# Designing a minibinder for cilia- and flagella-associated protein 70

The target is isoform 3 of cilia- and flagella-associated protein 70, from Tetrapoda.

Target sequence, possibly a single domain: MEQVPSAGRLVQITVTEGYDLKGFKGDTPVTFIRAEFNQVVLGDSAKITVSPEGSAKYNFTSSFEFNPEGGITSDDLAHKPVFLTVTEVLPKEKKQKEEKTLILGQAVVDLLPLLEVQS

Starting minibinder: EISYLEIRRILRLNPDDEIIEVKERKKGFLRIEIIGRRYKLYPKYRVRVRRNGEEIEGNVFELQ

This is the structural model for those sequences.
């Protein structure tokens, strides 16, 4: 008896760069990207310092597989967005014992319309 | 216009967080690629929040 193939489809999400990202403390915040889908953290980017020109090259790829045989289905894609969170990491000051993190922004990306345009 | 409930969901605000201000449009963007196609996400809303006596800023990005 052959096992039914898992016909998973890979969804890749890459954050290549950010531009004109402003932090609370200055023009060159240290930032990273967290990608989440279906309440699962797909991954975190490296911490990248936003340049004085306002850009950060994350080149961060995360991915998940969906298929009717496994945990992520077509219905999940239709109803569950990807969250991309930009977080600033503040440097420790002499009075602080721990780094603070602050959310600079979050994107909610509906996948269904984007998947309909793939070739 | 985005509702406060939706803002709380997107930014994952704590129950005690207070939304101080919501303004449309902010400079900046994230360049992303999904399944081989490139997109820009622009901050549509700038949201200021009071958390534990501190003001914090969040941005809600939208696909253009």
């Amino acid at each position: 008896m052959e096992q039914v193939p898992s016909a998973g489809r890979l969804v890749q999400i890459t954050v290549t760069e950010g531009y004109d990202l402003k932090g609370f403390k200055g023009d060159t915040p240290v930032t990273f990207i967290r990608a989440e889908f279906n309440q699962v953290v797909l991954g975190d980017s490296a911490k990248i310092t936003v340049s004085p020109e306002g850009s950060a090259k994350y080149n961060f790829t995360s991915s998940f597989e969906f298929n009717p045989e496994g945990g992520i289905t077509s219905d999940d894609l239709a109803h569950k967005p990807v969250f991309l969170t930009v977080t600033e990491v503040l440097p420790k000051e002499k009075k602080q014992k721990e780094e603070k993190t602050l959310i600079l922004g979050q994107a909610v990306v509906d996948l269904l319309p984007l998947l309909e345009v793939q070739s | 216009e985005i509702s406060y409930l939706e803002i709380r969901r997107i930014l994952r605000l704590n129950p005690d967080d207070e939304i101080i201000e919501v303004k449309e449009r902010k400079k900046g963007f994230l360049r992303i690629e999904i399944i081989g196609r490139r997109y820009k996400l622009y901050p549509k809303y700038r949201v200021r929040v009071r958390r534990n006596g501190e003001e914090i800023e969040g941005n809600v990005f939208e696909l253009q």

All structures and binding outcomes here are computed predictions, and none comes from a laboratory measurement.

## The helix and strand edges

The first trial is R9→I + I10→L + Y39→E + E57→K. In the binder's helix, R9 grazes the target's F83 and V108, while I10 rests against Q106 and V108. On the binder's strands, Y39 leans on target L114, and E57 brushes F24, I103 and L104.

Together, the edits are predicted to be neutral, and the starting design stays the running best. I9 has no lasting contact, and L10, E39 and K57 meet the target only lightly. Binder R37 picks up target V117, which may offset the looser packing.

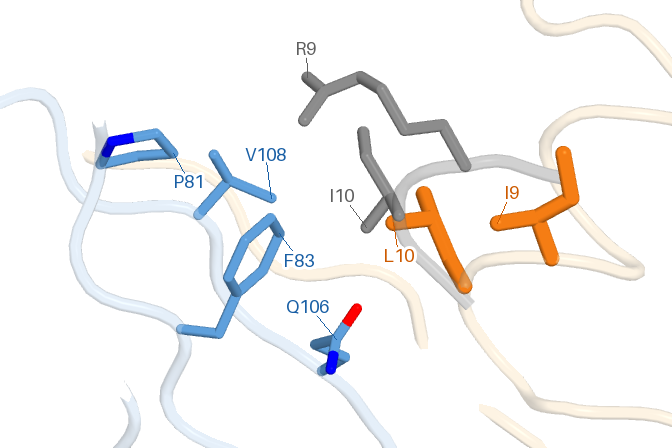
I10→L and R9→I near target F83, Q106 and V108, with old side chains in gray, new ones in orange and target residues in blue. Each close-up shows one of several predicted models, with close polar atoms joined by dashes; only those that persist from model to model count as bonds in the text.

Next is I35→L, in a binder loop where the isoleucine touches target V11 and L115 and makes a backbone hydrogen bond with Q12. Predicted affinity is about the same, so the edit is set aside. Leucine holds on to L115 alone, which suggests that the other contacts are dispensable in this design.

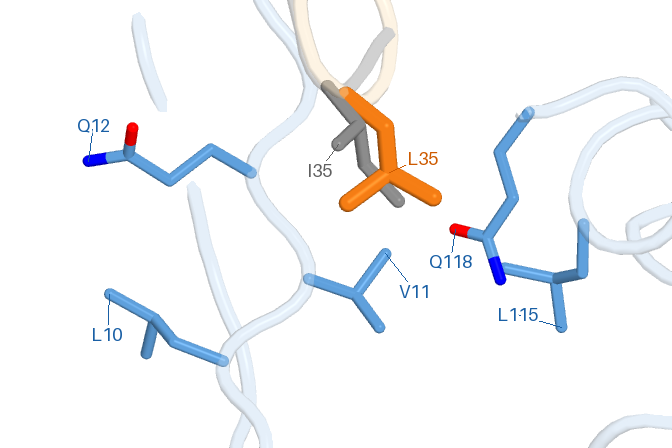
I35→L beside target V11, Q12 and L115.

N59→S changes the binder's fourth strand. N59 pairs backbone to backbone with target L104 and Q106, and also lies against L104 with a further hydrogen bond to its backbone. The modelled interaction hardly changes, and the edit is not kept. Serine preserves the strand pairing, which probably matters more than the asparagine side chain, and binder I56 gains a contact with target L102.

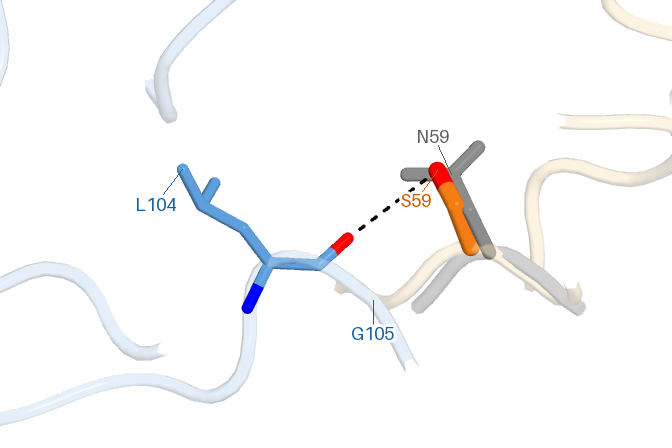
N59→S beside target L104 and G105.

I34→Y alters a residue on the binder's second strand that nestles against target I13 and L114. Predicted affinity is lower, and I34 stays. The model cannot place this variant with confidence. A plausible reason is that tyrosine's long, polar-tipped ring fits poorly where a compact hydrocarbon sat.

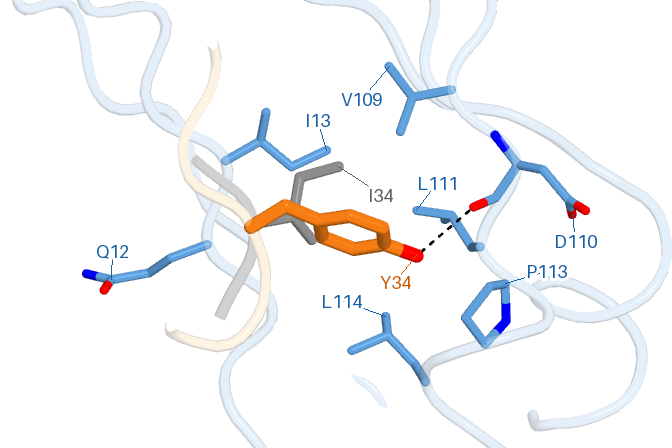
I34→Y among target I13, V109, L111 and L114.

The next trial combines F29→E + E33→W + I35→L + G58→R. Binder F29 lies against target Y19 and pairs with its backbone, and E33 pairs with the backbone of T14. I35 contacts target V11, Q12 and L115, while G58 skims I103 and L104.

The modelled interaction gets much stronger, and this design becomes the running best. E29 and W33 retain their predecessors' contacts. L35 touches target V11, L114 and L115 and hydrogen-bonds through the backbone to Q118, while R58 lies along I103. In the binder's helix, I10 reaches target A107 and R9 forms a salt bridge with D110, although E6 also comes near that like charge. Binder R31 stops lying against target E17 but retains their salt bridge.

Broader packing and the new charge pair may both help, but no single edit can take the credit. I35→L was neutral alone, so any benefit from it would depend on the others.

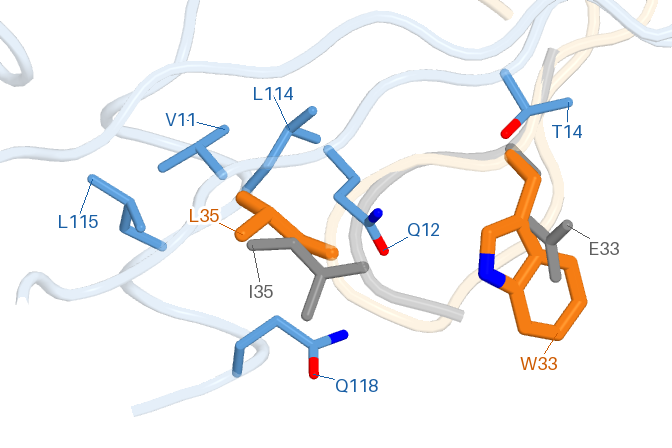
I35→L and E33→W near target V11, T14, L114, L115 and Q118.

## Charged and aromatic side chains

R12→I + R31→D + I34→K + E57→Y comes next. Binder R12 forms a salt bridge with target E36 and rests on F83. R31 pairs with the backbone of target T16 and E17, salt-bridges to E17 and touches Y19. I34 sits against target I13 and L114, and E57 grazes F24 and I103.

The combination is predicted to be strongly deleterious and is dropped. No reliable bound arrangement emerges. The edits remove the arginines from both salt bridges, put an acid by E17 and bring a charge into a hydrophobic patch, any of which could be responsible.

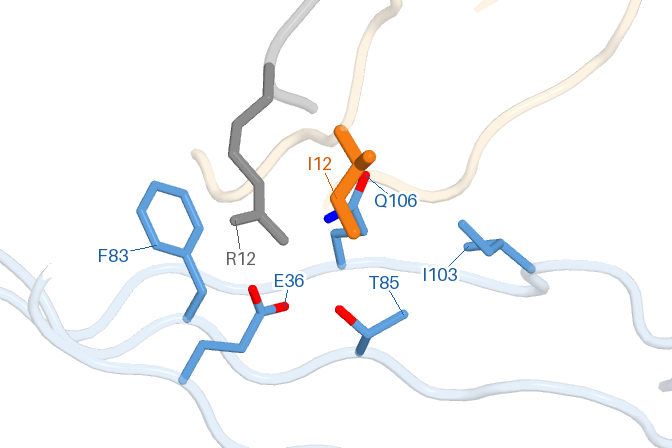
R12→I near target E36 and F83, with the variant overlaid on the earlier design's pose.

K27→A shortens a lysine on the binder's second strand that touches target D20. Predicted affinity is essentially unchanged, and the running best keeps K27. Alanine makes no persistent contact, so the lysine seems to contribute little despite its acidic neighbor.

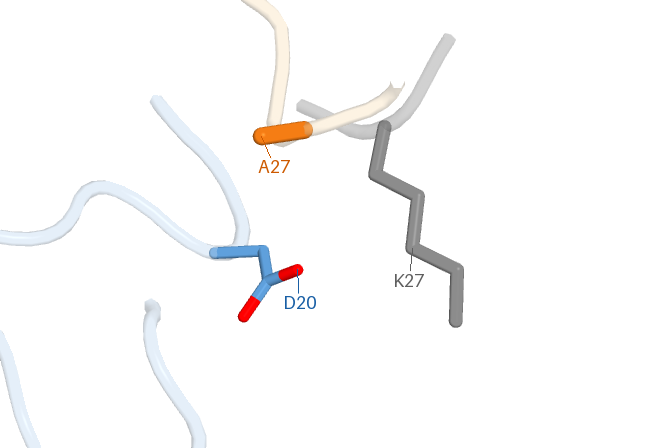
K27→A beside target D20.

With R12→S, the only edit is to the binder loop arginine that meets target E36 and F83. The modelled interaction gets far weaker, and R12 stays. The variant's position on the target is uncertain. Serine has neither a charge to pair with E36 nor the length to cover F83, which probably explains the loss.

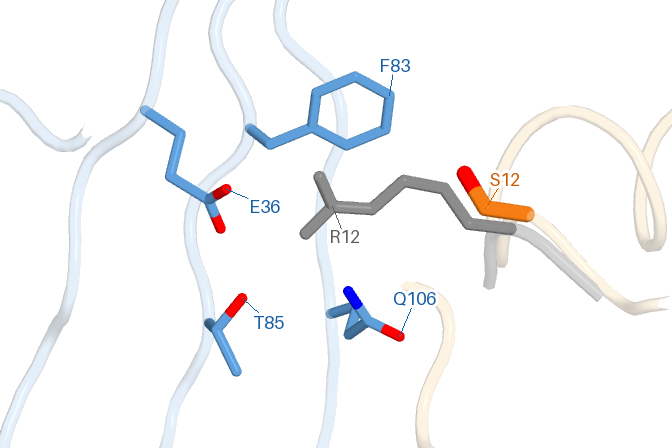
R12→S near target E36 and F83, superimposed on the earlier design's pose.

Y39→F removes the hydroxyl from the binder ring that leans on target L114. Predicted affinity is lower, so the edit is discarded. Phenylalanine still meets L114, leaving the result unexplained by contacts. A polar group may suit this position, which would fit the neutral first trial containing Y39→E, though other edits accompanied that one.

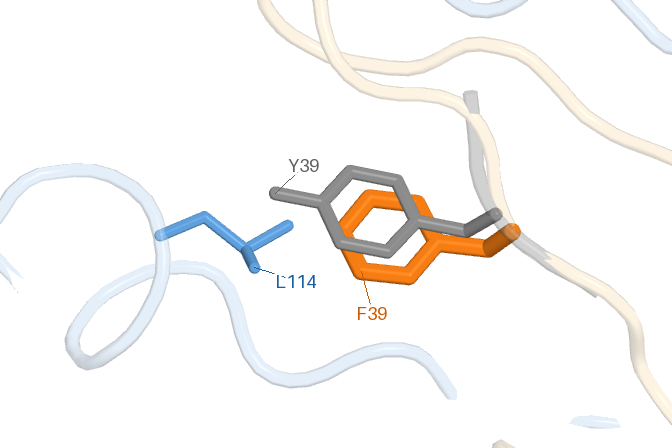
Y39→F against target L114.

## Around the target's Q106 strand and V117

I10→E replaces the binder helix residue that covers target Q106, A107 and V108. The edit is predicted to be highly deleterious and goes no further. The model finds no dependable way to dock the variant. Burying a carboxylate against this largely nonpolar surface is likely to be costly, whereas leucine was tolerated in the first trial's combination.

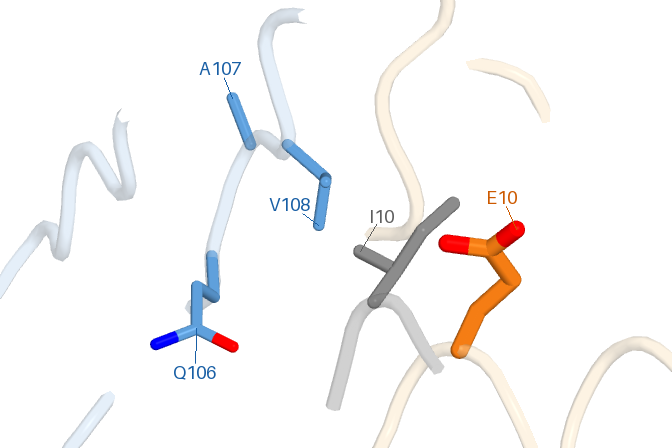
I10→E by target Q106, A107 and V108.

N59→S is now tried on the current running best, where binder N59 makes only its backbone hydrogen bonds to target L104 and Q106. The modelled interaction gets stronger, and the edit joins the running best. S59 makes the same bonds, while binder R31 settles back against target E17.

The local contacts do not account for the gain. Asparagine had already lost its extra contacts with L104, so perhaps there was less to give up this time. An edit that is neutral in one design can matter in another.

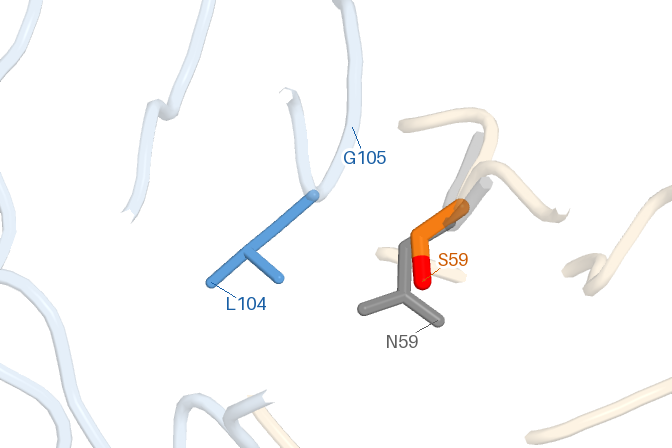
N59→S next to target L104 and G105.

R37→L changes a residue on the binder's third strand that rests against V117 in the target's helix. Predicted affinity is much lower, and R37 is retained. Leucine only brushes target V117 and Q118, and binder R31 loses both its packing and its salt bridge with target E17. That second loss suggests a wider shift in how the binder sits. A hydrophobic neighbor evidently does not guarantee that leucine will suit.

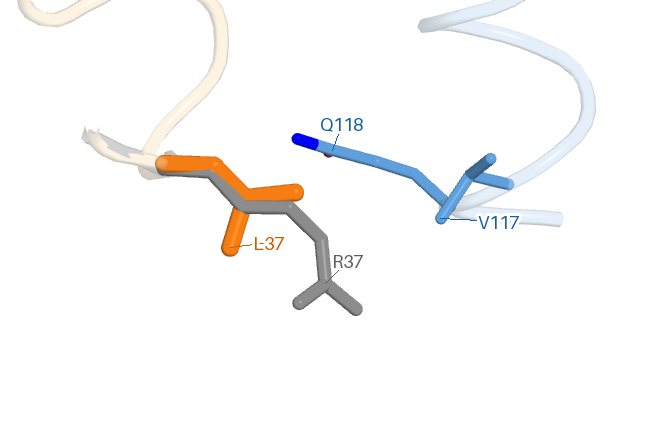
R37→L near target V117 and Q118.

V60→I enlarges a residue on the binder's fourth strand that just reaches target Q106. This is predicted to be deleterious, and valine stays. I60 is no more engaged with Q106, while binder R9 loses its salt bridge to target D110, I10 leaves A107, and R31 no longer lies against E17. The extra bulk may nudge the binder's helix out of position.

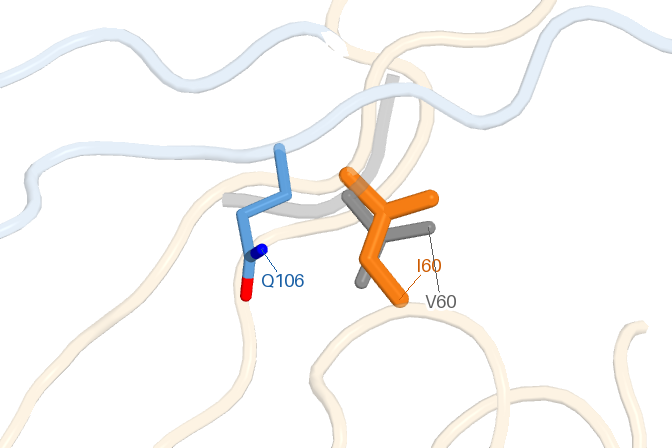
V60→I beside target Q106.

R12→Q puts a long, uncharged polar side chain in place of the binder arginine that contacts target E36 and F83. The modelled interaction gets much weaker, and the running best stands. Glutamine still rests on F83 and binder K27 touches target D20 again, but the E36 salt bridge is gone. Taken with the serine result, this points to the positive charge as a key feature of position 12.

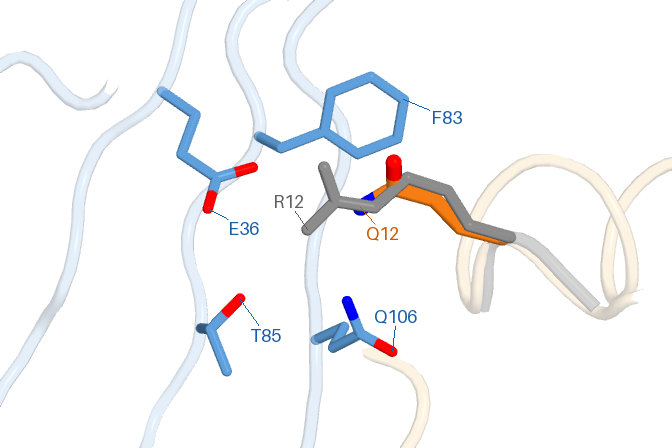
R12→Q near target E36 and F83.

L11→R edits a binder helix residue that sits against target Q106. Predicted affinity is far lower, so L11 remains. There is no trustworthy complex to inspect. Leucine may help seat the helix against both the target and the binder's own sheet, a role that a charged side chain would fill poorly.

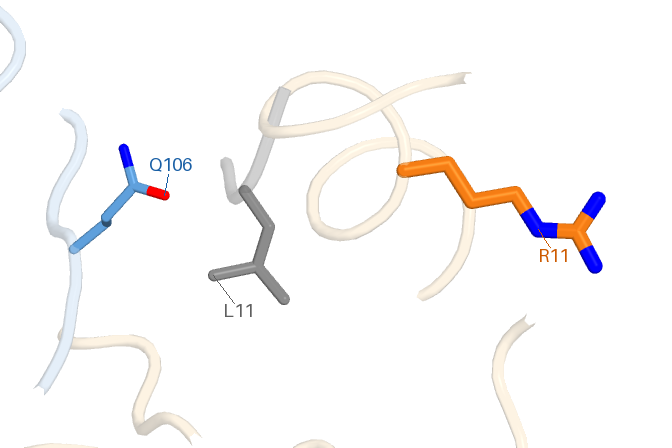
L11→R near target Q106, with the variant placed in the earlier design's pose.

## The binder's second and third strands

E29→K reverses the charge of the binder residue that lies against target Y19 and pairs with its backbone. The edit is predicted to be strongly deleterious and is not carried forward. Lysine preserves both interactions, and binder R31 even adds a hydrogen bond to Y19, so the contacts offer no explanation. An unfavorable positive charge on this already basic strand is one possibility.

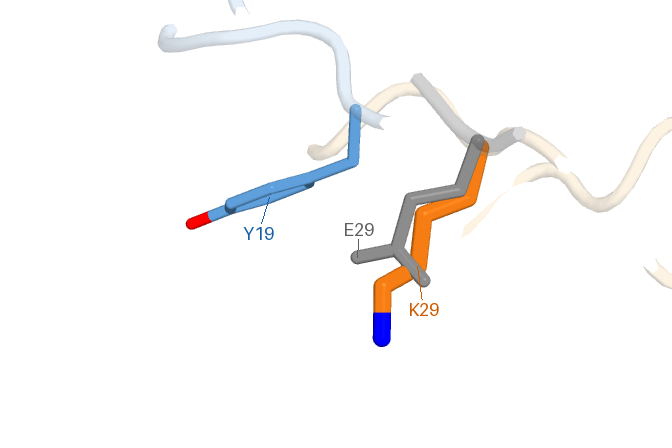
E29→K beside target Y19.

I34→D returns to the binder isoleucine between target I13 and L114. The modelled interaction gets far weaker, and the edit is dropped. The model cannot settle on a binding mode. Aspartate would have to shed water to enter this hydrophobic patch, probably with no partner for its charge.

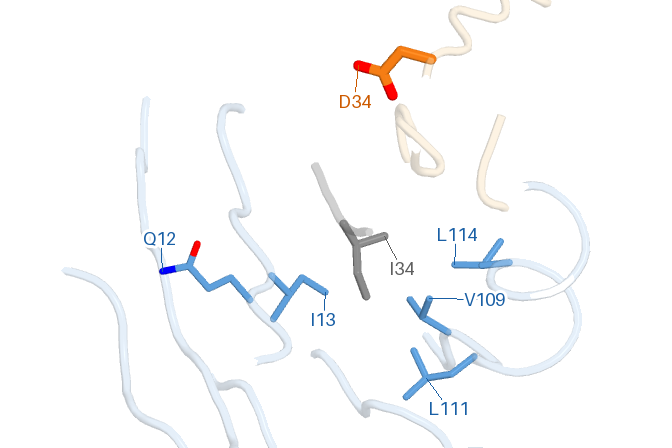
I34→D near target I13, V109, L111 and L114, overlaid on the earlier design's pose.

I34→S puts a small, uncharged residue at the same spot by target I13 and L114. Predicted affinity is much lower, and I34 stays. The placement is again unreliable, so avoiding a charge is not enough. The tyrosine, aspartate and serine results together suggest a need for a nonpolar side chain of about isoleucine's size.

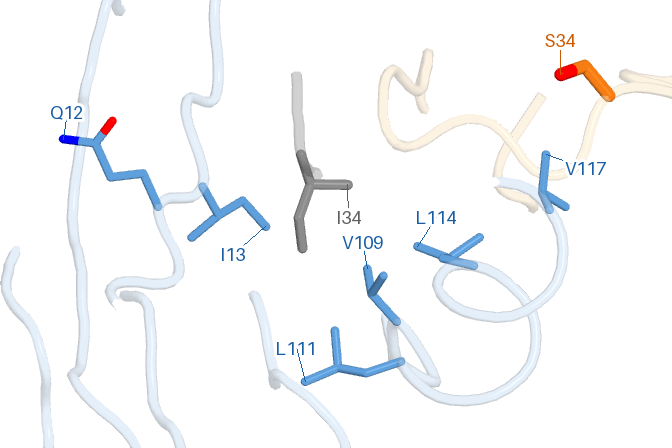
I34→S near target I13, V109, L111 and L114, shown in the earlier design's pose.

P43→E replaces a proline on the binder's third strand that has no regular contact with the target. The edit is predicted to be beneficial and enters the running best. E43 also stays clear of the target, but binder R46 gains a hydrogen bond to the backbone of target L104. The effect is probably indirect: removing proline's backbone constraint, or adding an acid near R46, may help position the arginine.

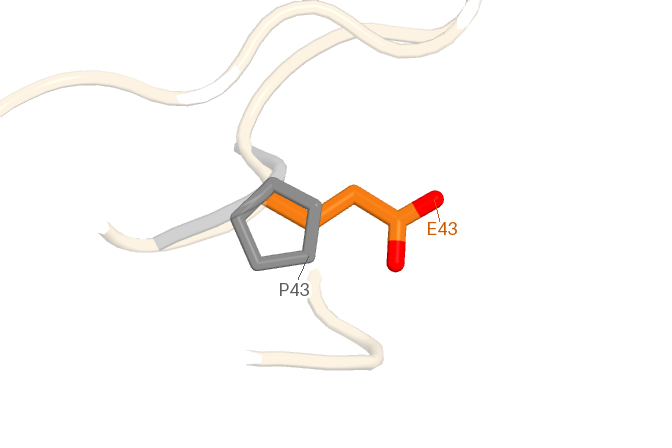
P43→E, with no target residue close enough to be drawn.

## What this target wants

The best design overall carries F29→E + E33→W + I35→L + P43→E + G58→R + N59→S. Its predicted affinity is much higher than the starting design's, and its interface is modelled with confidence.

Its sequence is: EISYLEIRRILRLNPDDEIIEVKERKKGELRIWILGRRYKLYEKYRVRVRRNGEEIERSVFELQ

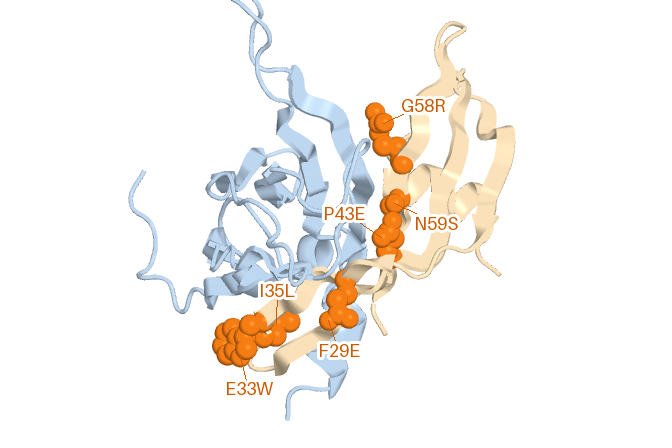
The whole final complex, with the target in pale blue, the binder in pale orange and side chains that differ from the start as orange spheres.

The predictions favor a binder that pairs with the target's backbone along two edges. Binder E29, R31 and W33 follow the target strand from T14 to Y19, while S59 and F61 pair with L104 and Q106. Binder R46 and R58 add hydrogen bonds to the backbone at target L104 and I103.

They also favor well-fitted hydrophobic side chains: binder I34 against target I13, I10 over Q106 to V108, L11 by Q106, and L35 by V11, L114 and L115. Binder L30, I32, L41 and F61 supply further packing, although no trial changes them.

Among the charged positions, the clearest case is for binder R12 opposite target E36. The salt bridges from binder R9 to target D110 and R31 to E17 also appear useful, though neither arginine is edited alone. The model prefers glutamate to lysine at binder position 29, arginine to leucine at 37, tyrosine to phenylalanine at 39, glutamate to proline at 43 and, in the later design, serine to asparagine at 59. Binder K27 seems dispensable.

The changes the predictions argue against are an acid at binder position 10, an arginine at 11, loss of the positive charge at 12, a polar or oversized residue at 34, and extra bulk at 60.